User: The target is a Nudix hydrolase domain-containing protein.

Target sequence: MSDSPHQLIADVAQVLLRTNGAALCVRCALDAALAPGQLTVVGGHLEVGEPLDHAARREAMEEVGVLITAEQQEFCGLIHHHDSDGGLDRITAVFVAQSWTGEPYNAEPHKHEGLFWVPMERPSPDCHPYTATIFHMLTHGPSYRAINWPAGGAR

Starting minibinder sequence: MKRLSKSEKEAALSSLDAVLDAIESSSNSDDLKWYANALLRALKRLEKQGVEGAKSRIKRLEELIEKIDQ

Folding the sequences together gives this model.
């Protein structure tokens, strides 16, 4: 029995949402370790000493080159991902913005093949499953999801 | 692997100018360091791709970051 606190990976997702219901996605490079060739929303890991909301806004600047202020950002929920292969679970804090400064562009062309606006109600089939989960959370709820758990863990 | 086209580089720099102006005009310094550092990295990527004008914007932003730290 471990006496240490359980550890998990924390990351963020920052959805940029147009008034027509389309959300901004990036297409991951074909050689990506996660989601090769698939569509994901802006997101990534925390940096040292970084609050979740700051991390989400920073990732938007790094990946698509826009400024999101705290007043433009809303917290939407948490997704707890179980790692069925025995690795660390992951908590993703999901945020949304409906306005920003600048126009999104592919700011990390070594990681991403391009940007795409995807209707959340009809996600593209090449969306990664985590992207589809985020879209469902934003359109239908609930604001907390536990996914990829053995029987009895998922909600 | 993917490189921005010339028109994409020009649009990116113009868009980041709008971001830089917004940061400079803000009276709220709470989060400016986070935005400024991310913008600095974005401008340095454009400089690495040979975007003319990125260096002067980097210098301008570095000066803003220094003021935020005061």
């Amino acid at each position: 029995m471990s006496d240490s606190p359980h550890q998990l990976i924390a990351d963020v997702a920052q959805v940029l949402l147009r008034t027509n219901g389309a959300a901004l996605c990036v297409r991951c490079a074909l050689d990506a370790a996660l989601a090769p060739g698939q569509l994901t929303v802006v997101g990534g890991h925390l940096e040292v000493g970084e609050p979740l909301d700051h991390a989400a806004r920073r990732e938007a600047m790094e990946e698509v080159g826009v400024l999101i202020t705290a007043e433009q950002q809303e917290f939407c929920g948490l997704i707890h991902h179980h790692d069925s292969d025995g690795g660390l679970d992951r908590i993703t804090a999901v945020f949304v913005a409906q306005s920003w400064t600048g126009e999104p562009y592919n700011a990390e062309p070594h990681k991403h093949e391009g940007l795409f606006w995807v209707p959340m109600e009809r996600p593209s089939p090449d969306c990664h499953p985590y992207t589809a989960t985020i879209f469902h959370m934003l359109t239908h709820g609930p604001s907390y999801r536990a996914i990829n758990w053995p029987a009895g863990g998922a909600r | 692997m993917k490189r921005l086209s010339k028109s994409e580089k020009e649009a990116a720099l113009s868009s980041l100018d709008a971001v830089l102006d917004a940061i400079e005009s803000s009276s709220n310094s709470d989060d400016l360091k986070w935005y400024a550092n991310a913008l600095l990295r974005a401008l340095k990527r454009l400089e690495k791709q040979g975007v003319e004008g990125a260096k002067s914007r980097i210098k301008r932003l570095e000066e803003l970051i220094e003021k935020i730290d005061q």

Model: All the structures and effects on binding discussed here are computed predictions, not measurements.

User: What does R45Q do to the starting binder?

Model: Predicted affinity falls sharply. R45, in the binder's second helix, forms a salt bridge with E108 in a target loop, whereas the glutamine variant cannot be placed reliably on the target. Glutamine is polar but neutral, which suggests that a positive charge matters here. The starting design remains the current lead.

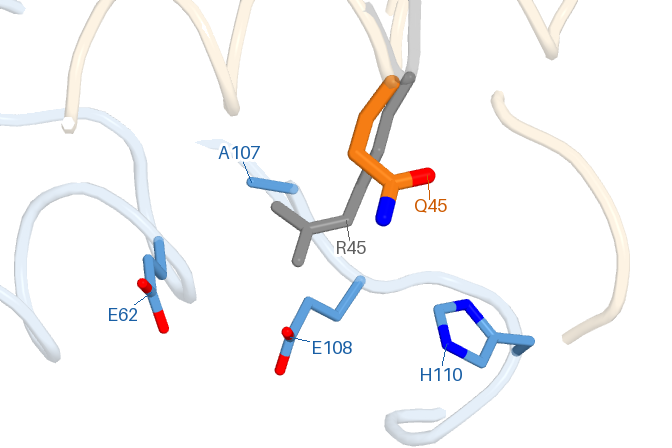
R45Q near target E62, A107, E108 and H110, with the old side chain gray, the new one orange and target residues blue. Only one of the repeated predictions is pictured each time, with dashes for its possible hydrogen bonds; only those that persist from model to model count as bonds in the text.

User: And Y35R, in the same helix?

Model: It scores below the current lead. Y35 lies against target R57 and L67 and hydrogen bonds to R57 and the backbone of I68. Arginine touches target L67 and T69 but makes neither bond, and binder L39 loses target M61. A positive side chain may be unwelcome so close to the target's R57.

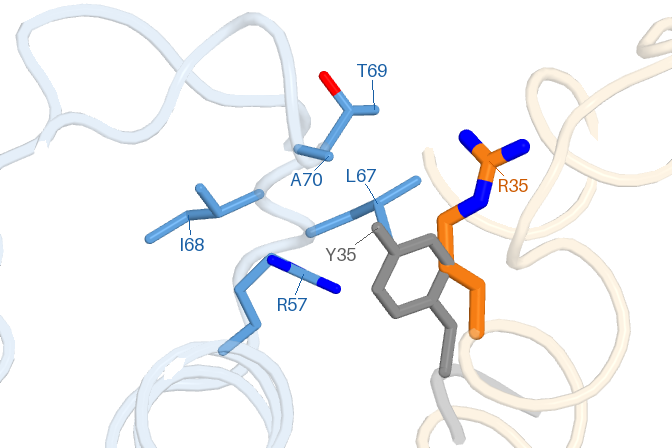
Y35R with target R57, L67, I68, T69 and A70.

User: How do M1F, K2Q, Y35F and A38K fare together?

Model: They come out behind in the prediction. Binder position 1 stays peripheral, while Q2 gives up the lysine's contacts with target P109 and E113. F35 still meets target R57 but lacks the hydroxyl for hydrogen bonding. K38 trades alanine's contacts with target M61 and E62 for R58 and a salt bridge to E47. No single mutation can be blamed.

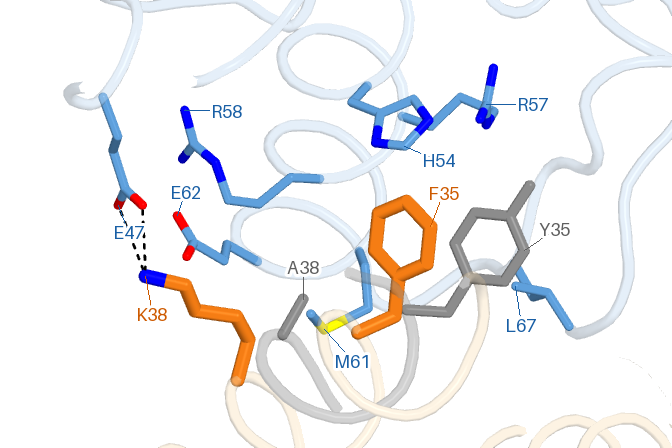
Y35F and A38K with target E47, R57, R58, M61, E62 and L67.

User: What about S15A, L16I, L39M and R45Y?

Model: The calculation strongly disfavors them and yields no dependable complex. In the current lead, S15 hydrogen bonds to the backbone of target E103, L16 rests against target G65 and Y105, and L39 meets target M61. Losing the charge at binder position 45 could be enough, given R45Q, but the other mutations may contribute.

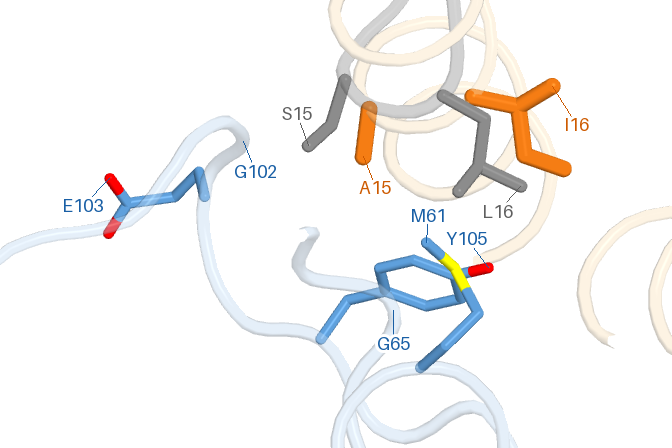
S15A and L16I with target M61, G65, G102, E103 and Y105.

User: Suppose the mutations are A12S, A18L, V19L and D31Q.

Model: That variant scores far below the current lead, and its position on the target is uncertain. It alters the first helix where A12 meets target Y105, A18 grazes T101, and V19 sits among M61, L67 and T101. It also removes the charge that pairs binder D31 with target R57. Crowding or the lost charge might be responsible.

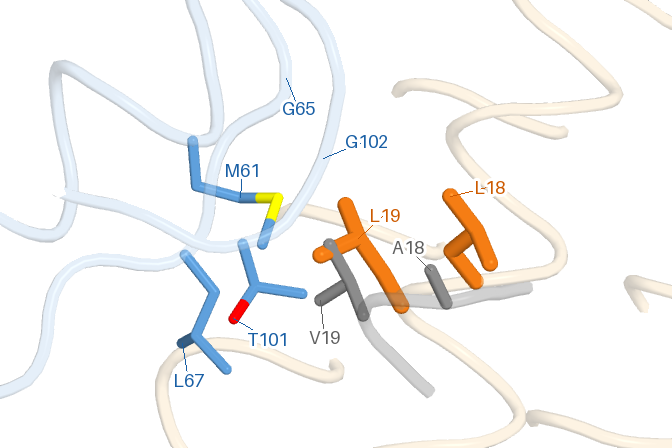
V19L and A18L with target M61, G65, L67, T101 and G102.

User: What happens with R41H alone?

Model: It is expected to hurt. From the second helix, R41 forms salt bridges with target E47 and E62, despite the like charge of target R58 nearby. Histidine, shorter and mostly neutral, makes no lasting contact, and binder D31 also loses its bridge to target R57. Arginine's reach and charge probably suit this acidic pair better.

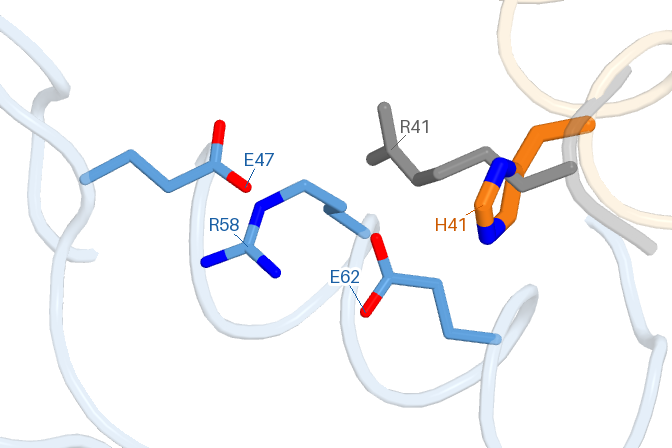
R41H with target E47, R58 and E62.

User: Does D31E change anything?

Model: Predicted affinity is about the same. Glutamate preserves the salt bridge from the second helix to target R57, so either acid seems to fit. Elsewhere, binder V19 loses target M61 and binder R45 loses its bridge to E108, a hint that this particular pairing is dispensable. D31 stays.

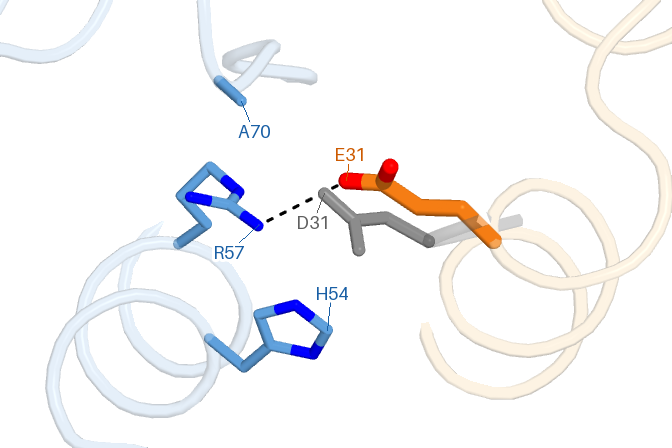
D31E with target H54, R57 and A70.

User: And the combination R3N, A12G, R41Y and R45Y?

Model: Predicted affinity drops steeply, and no trustworthy binding arrangement emerges. Binder R3 has no regular partner to lose, and A12G removes a methyl group beside target Y105. The tyrosines replace arginines that pair with target E47, E62 and E108. They are the likelier cause, since single substitutions at both positions also score lower.

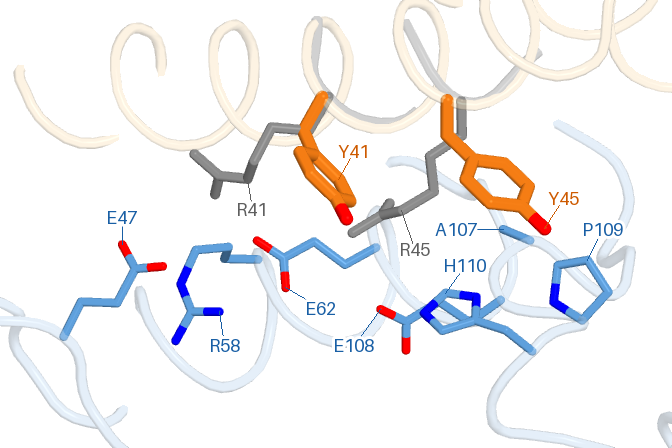
R41Y and R45Y, with the variant laid onto the earlier design's pose, near target E47, R58, E62 and E108.

User: How about I23T, in the first helix?

Model: It scores level with the current lead. I23 only brushes target L67, and the smaller, polar threonine has no consistent partner. Binder S15 and V19 pick up target Y105 and V66 respectively, while binder Y35 loses its hydrogen bond to R57. The position looks marginal, and I23 is retained.

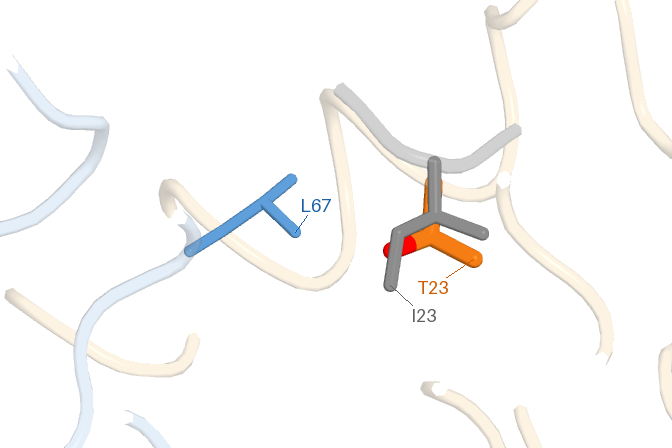
I23T beside target L67.

User: What do A11R and A12G do as a pair?

Model: They come out ahead in the prediction and become the current lead. A11 has no lasting contact, but arginine reaches from the first helix to form a salt bridge with target E103 and lie against Y105. G12 keeps only a light touch on that tyrosine, which binder S15 now meets. The new charge pair is a plausible reason, though neither mutation is tested alone.

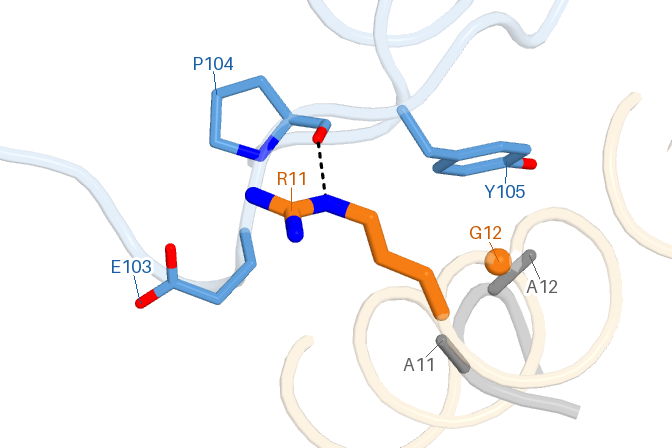
A11R and A12G with target E103, P104 and Y105.

User: From there, what is the effect of V19I?

Model: Predicted affinity rises, and I19 is carried forward. Both side chains sit against target M61, V66, L67 and T101, a largely hydrophobic patch. Isoleucine may fit it a little more snugly, but the unchanged partners don't explain the gain. It comes even though binder R41 loses its salt bridge to target E62.

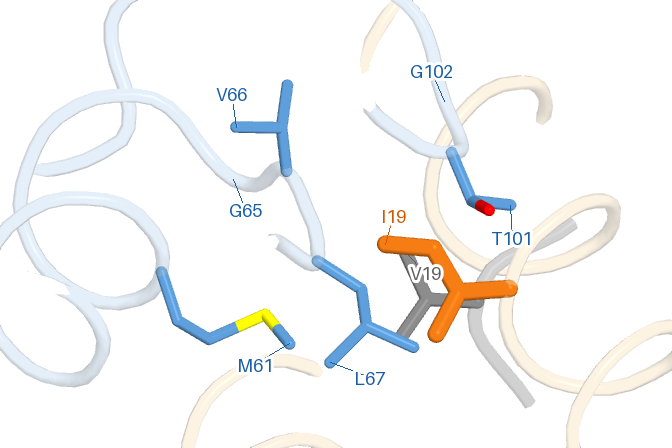
V19I with target M61, V66, L67 and T101.

User: And A38L?

Model: The calculation favors it, so it joins the current lead. Alanine in the second helix now reaches only target M61, whereas leucine also lies along R58. Methionine and the hydrocarbon stem of arginine both offer nonpolar surface, which leucine probably covers better. Binder R11 loses a backbone hydrogen bond to target P104, and binder L16 loses G65.

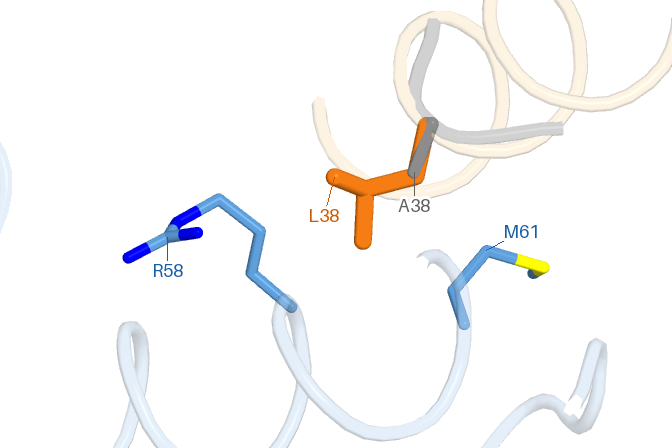
A38L with target R58 and M61.

User: What if S15Y is combined with R45K?

Model: The pair falls far behind in the prediction. S15 nestles against target G102, E103 and Y105 and hydrogen bonds to the backbones of G65 and E103. Tyrosine loses those bonds, and binder R11 and L46 lose target Y105. K45 keeps the salt bridge to target E108 and adds backbone hydrogen bonds to E62 and A107. A bulky ring in serine's tight space is therefore the likelier culprit.

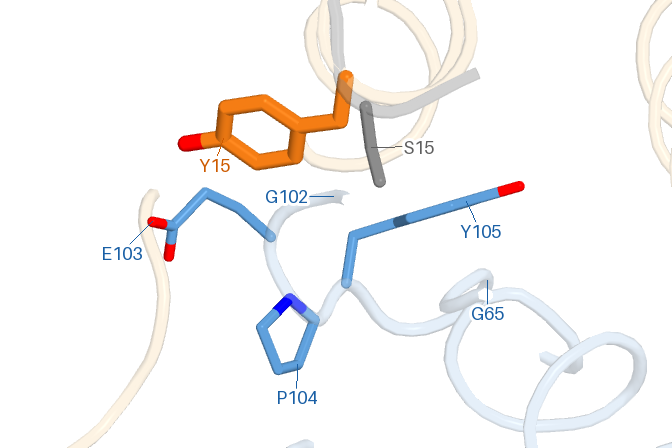
S15Y with target G65, G102, E103 and Y105.

User: How does a variant with E8S, A18E, D31E and Y35P do?

Model: It scores below the current lead. Binder position 8 still just grazes target Y105, E18 gains contact with T101 and G102, and E31 loses aspartate's faint contact with H54. P35 keeps target L67 but loses T69 and a hydrogen bond to the backbone of A70. Proline may also distort the second helix, though its effect is not isolated.

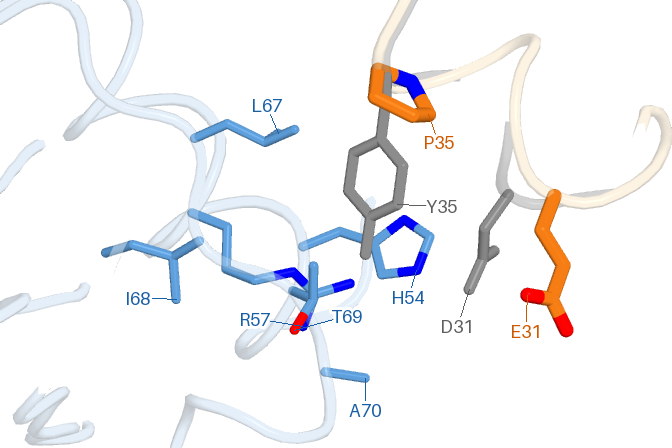
Y35P and D31E with target H54, R57, L67, T69 and A70.

User: What does I19A do?

Model: Predicted affinity hardly moves, and I19 stays. Alanine retains target L67 but gives up M61, V66 and T101. Meanwhile binder E8 settles against target Y105 and N106 and hydrogen bonds to the N106 backbone, which may compensate. So the earlier gain from V19I cannot be read as a simple preference for bulk.

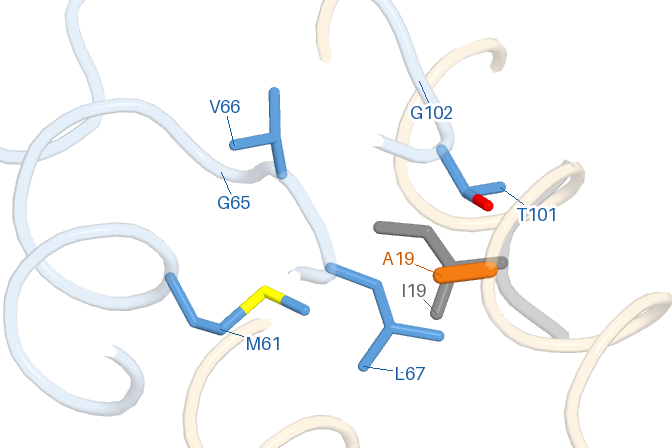
I19A with target M61, V66, L67 and T101.

User: And A54L, in the third helix?

Model: It is expected to hurt badly, with no reliable placement on the target. Binder A54 has no regular target partner, so contacts don't explain this. Leucine might disturb the way the binder's own helices fit together.

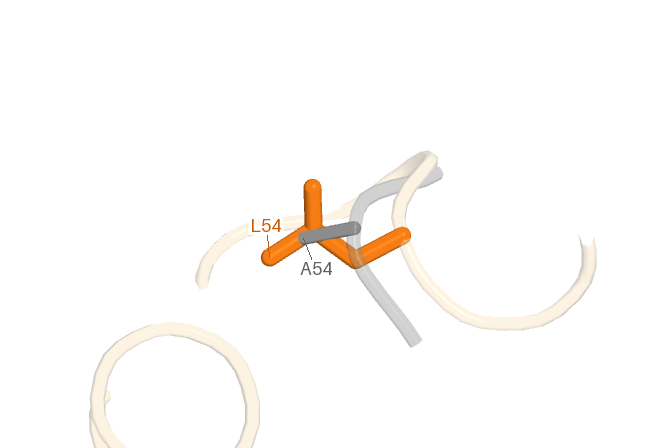
A54L, with no target residue close enough to be drawn.

User: What comes of L4M, K33L, Y35E and R45K?

Model: This variant scores above the current lead and replaces it. M4, in the binder's opening loop, keeps target P109 and adds Y105. Position 33 stays off the interface. E35 keeps target L67 but loses T69 and the bond to A70. K45 exchanges arginine's salt bridge with target E108 for hydrogen bonds to the backbones of E62 and A107, whose carbonyls suit a lysine. Binder E8 engages target Y105 and N106, while R11 leaves Y105.

No mutation earns the credit alone, but R45K appearing here strengthens the suspicion against S15Y.

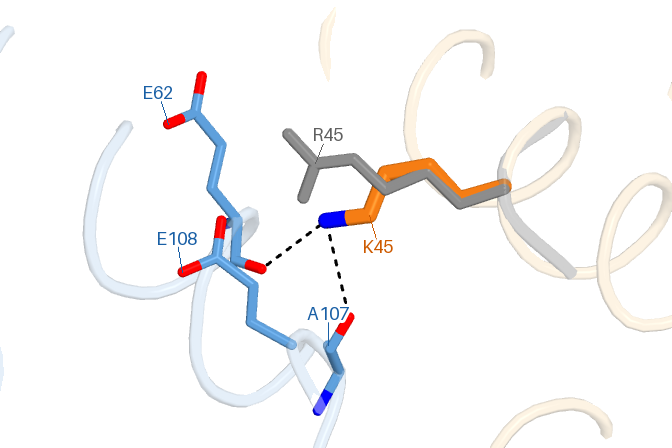
R45K with target E62, A107 and E108.

User: What about E8N?

Model: The prediction is essentially unchanged, so E8 is kept. At this spot in the first helix, both side chains lie against target Y105 and N106, with a hydrogen bond to the N106 backbone. The negative charge appears unnecessary.

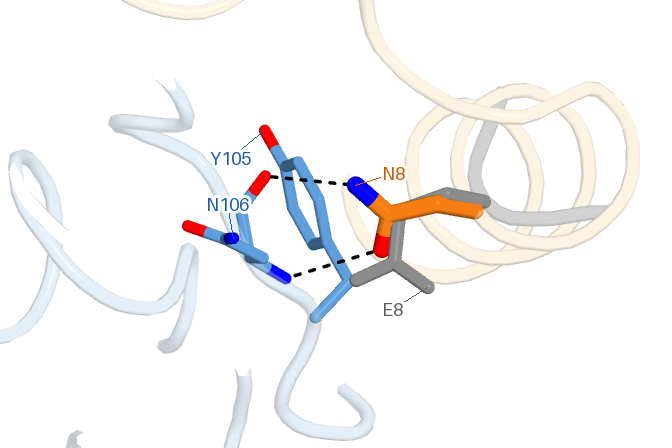
E8N with target Y105 and N106.

User: Which design is best overall?

Model: The one carrying L4M, A11R, A12G, V19I, K33L, Y35E, A38L and R45K. It scores far above the starting design, and its interface is predicted with confidence.

Final sequence: MKRMSKSEKERGLSSLDAILDAIESSSNSDDLLWEANLLLRALKKLEKQGVEGAKSRIKRLEELIEKIDQ

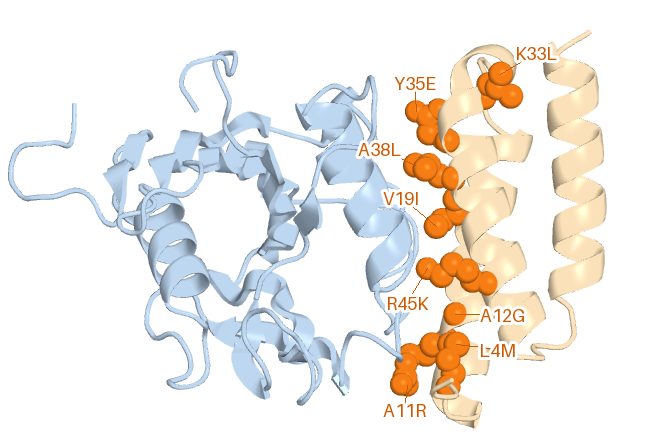
The final complex, with the target pale blue, the binder pale orange and side chains that differ from the start shown as orange spheres.

User: So what does this target want from a binder?

Model: The predictions favor nonpolar cover for the target's helix and neighboring loops. Binder W34 lies along target H54, R57 and R58, L38 covers R58 and M61, and I19 meets M61, V66, L67 and T101. Leucine at 38 and isoleucine at 19 each help on their own in the calculation, although alanine is tolerated at 19. Target Y105 is a hub for binder M4, E8, S15, L16 and L46.

Among polar positions, the predictions favor a positive side chain at binder 45, near target E62, A107 and E108, and apparently a small hydrogen-bonding one at 15. Arginine is preferred to histidine at 41, although it makes no steady contact in the final complex. Arginine at 11 is favored together with glycine at 12, and position 8 accepts glutamate or asparagine.

The predictions argue against glutamine at 45, arginine at 35 and leucine at 54, even though that last position lies off the interface. Tyrosine at 15, 41 or 45 and proline at 35 also look worth avoiding, but that evidence comes only from combined mutations.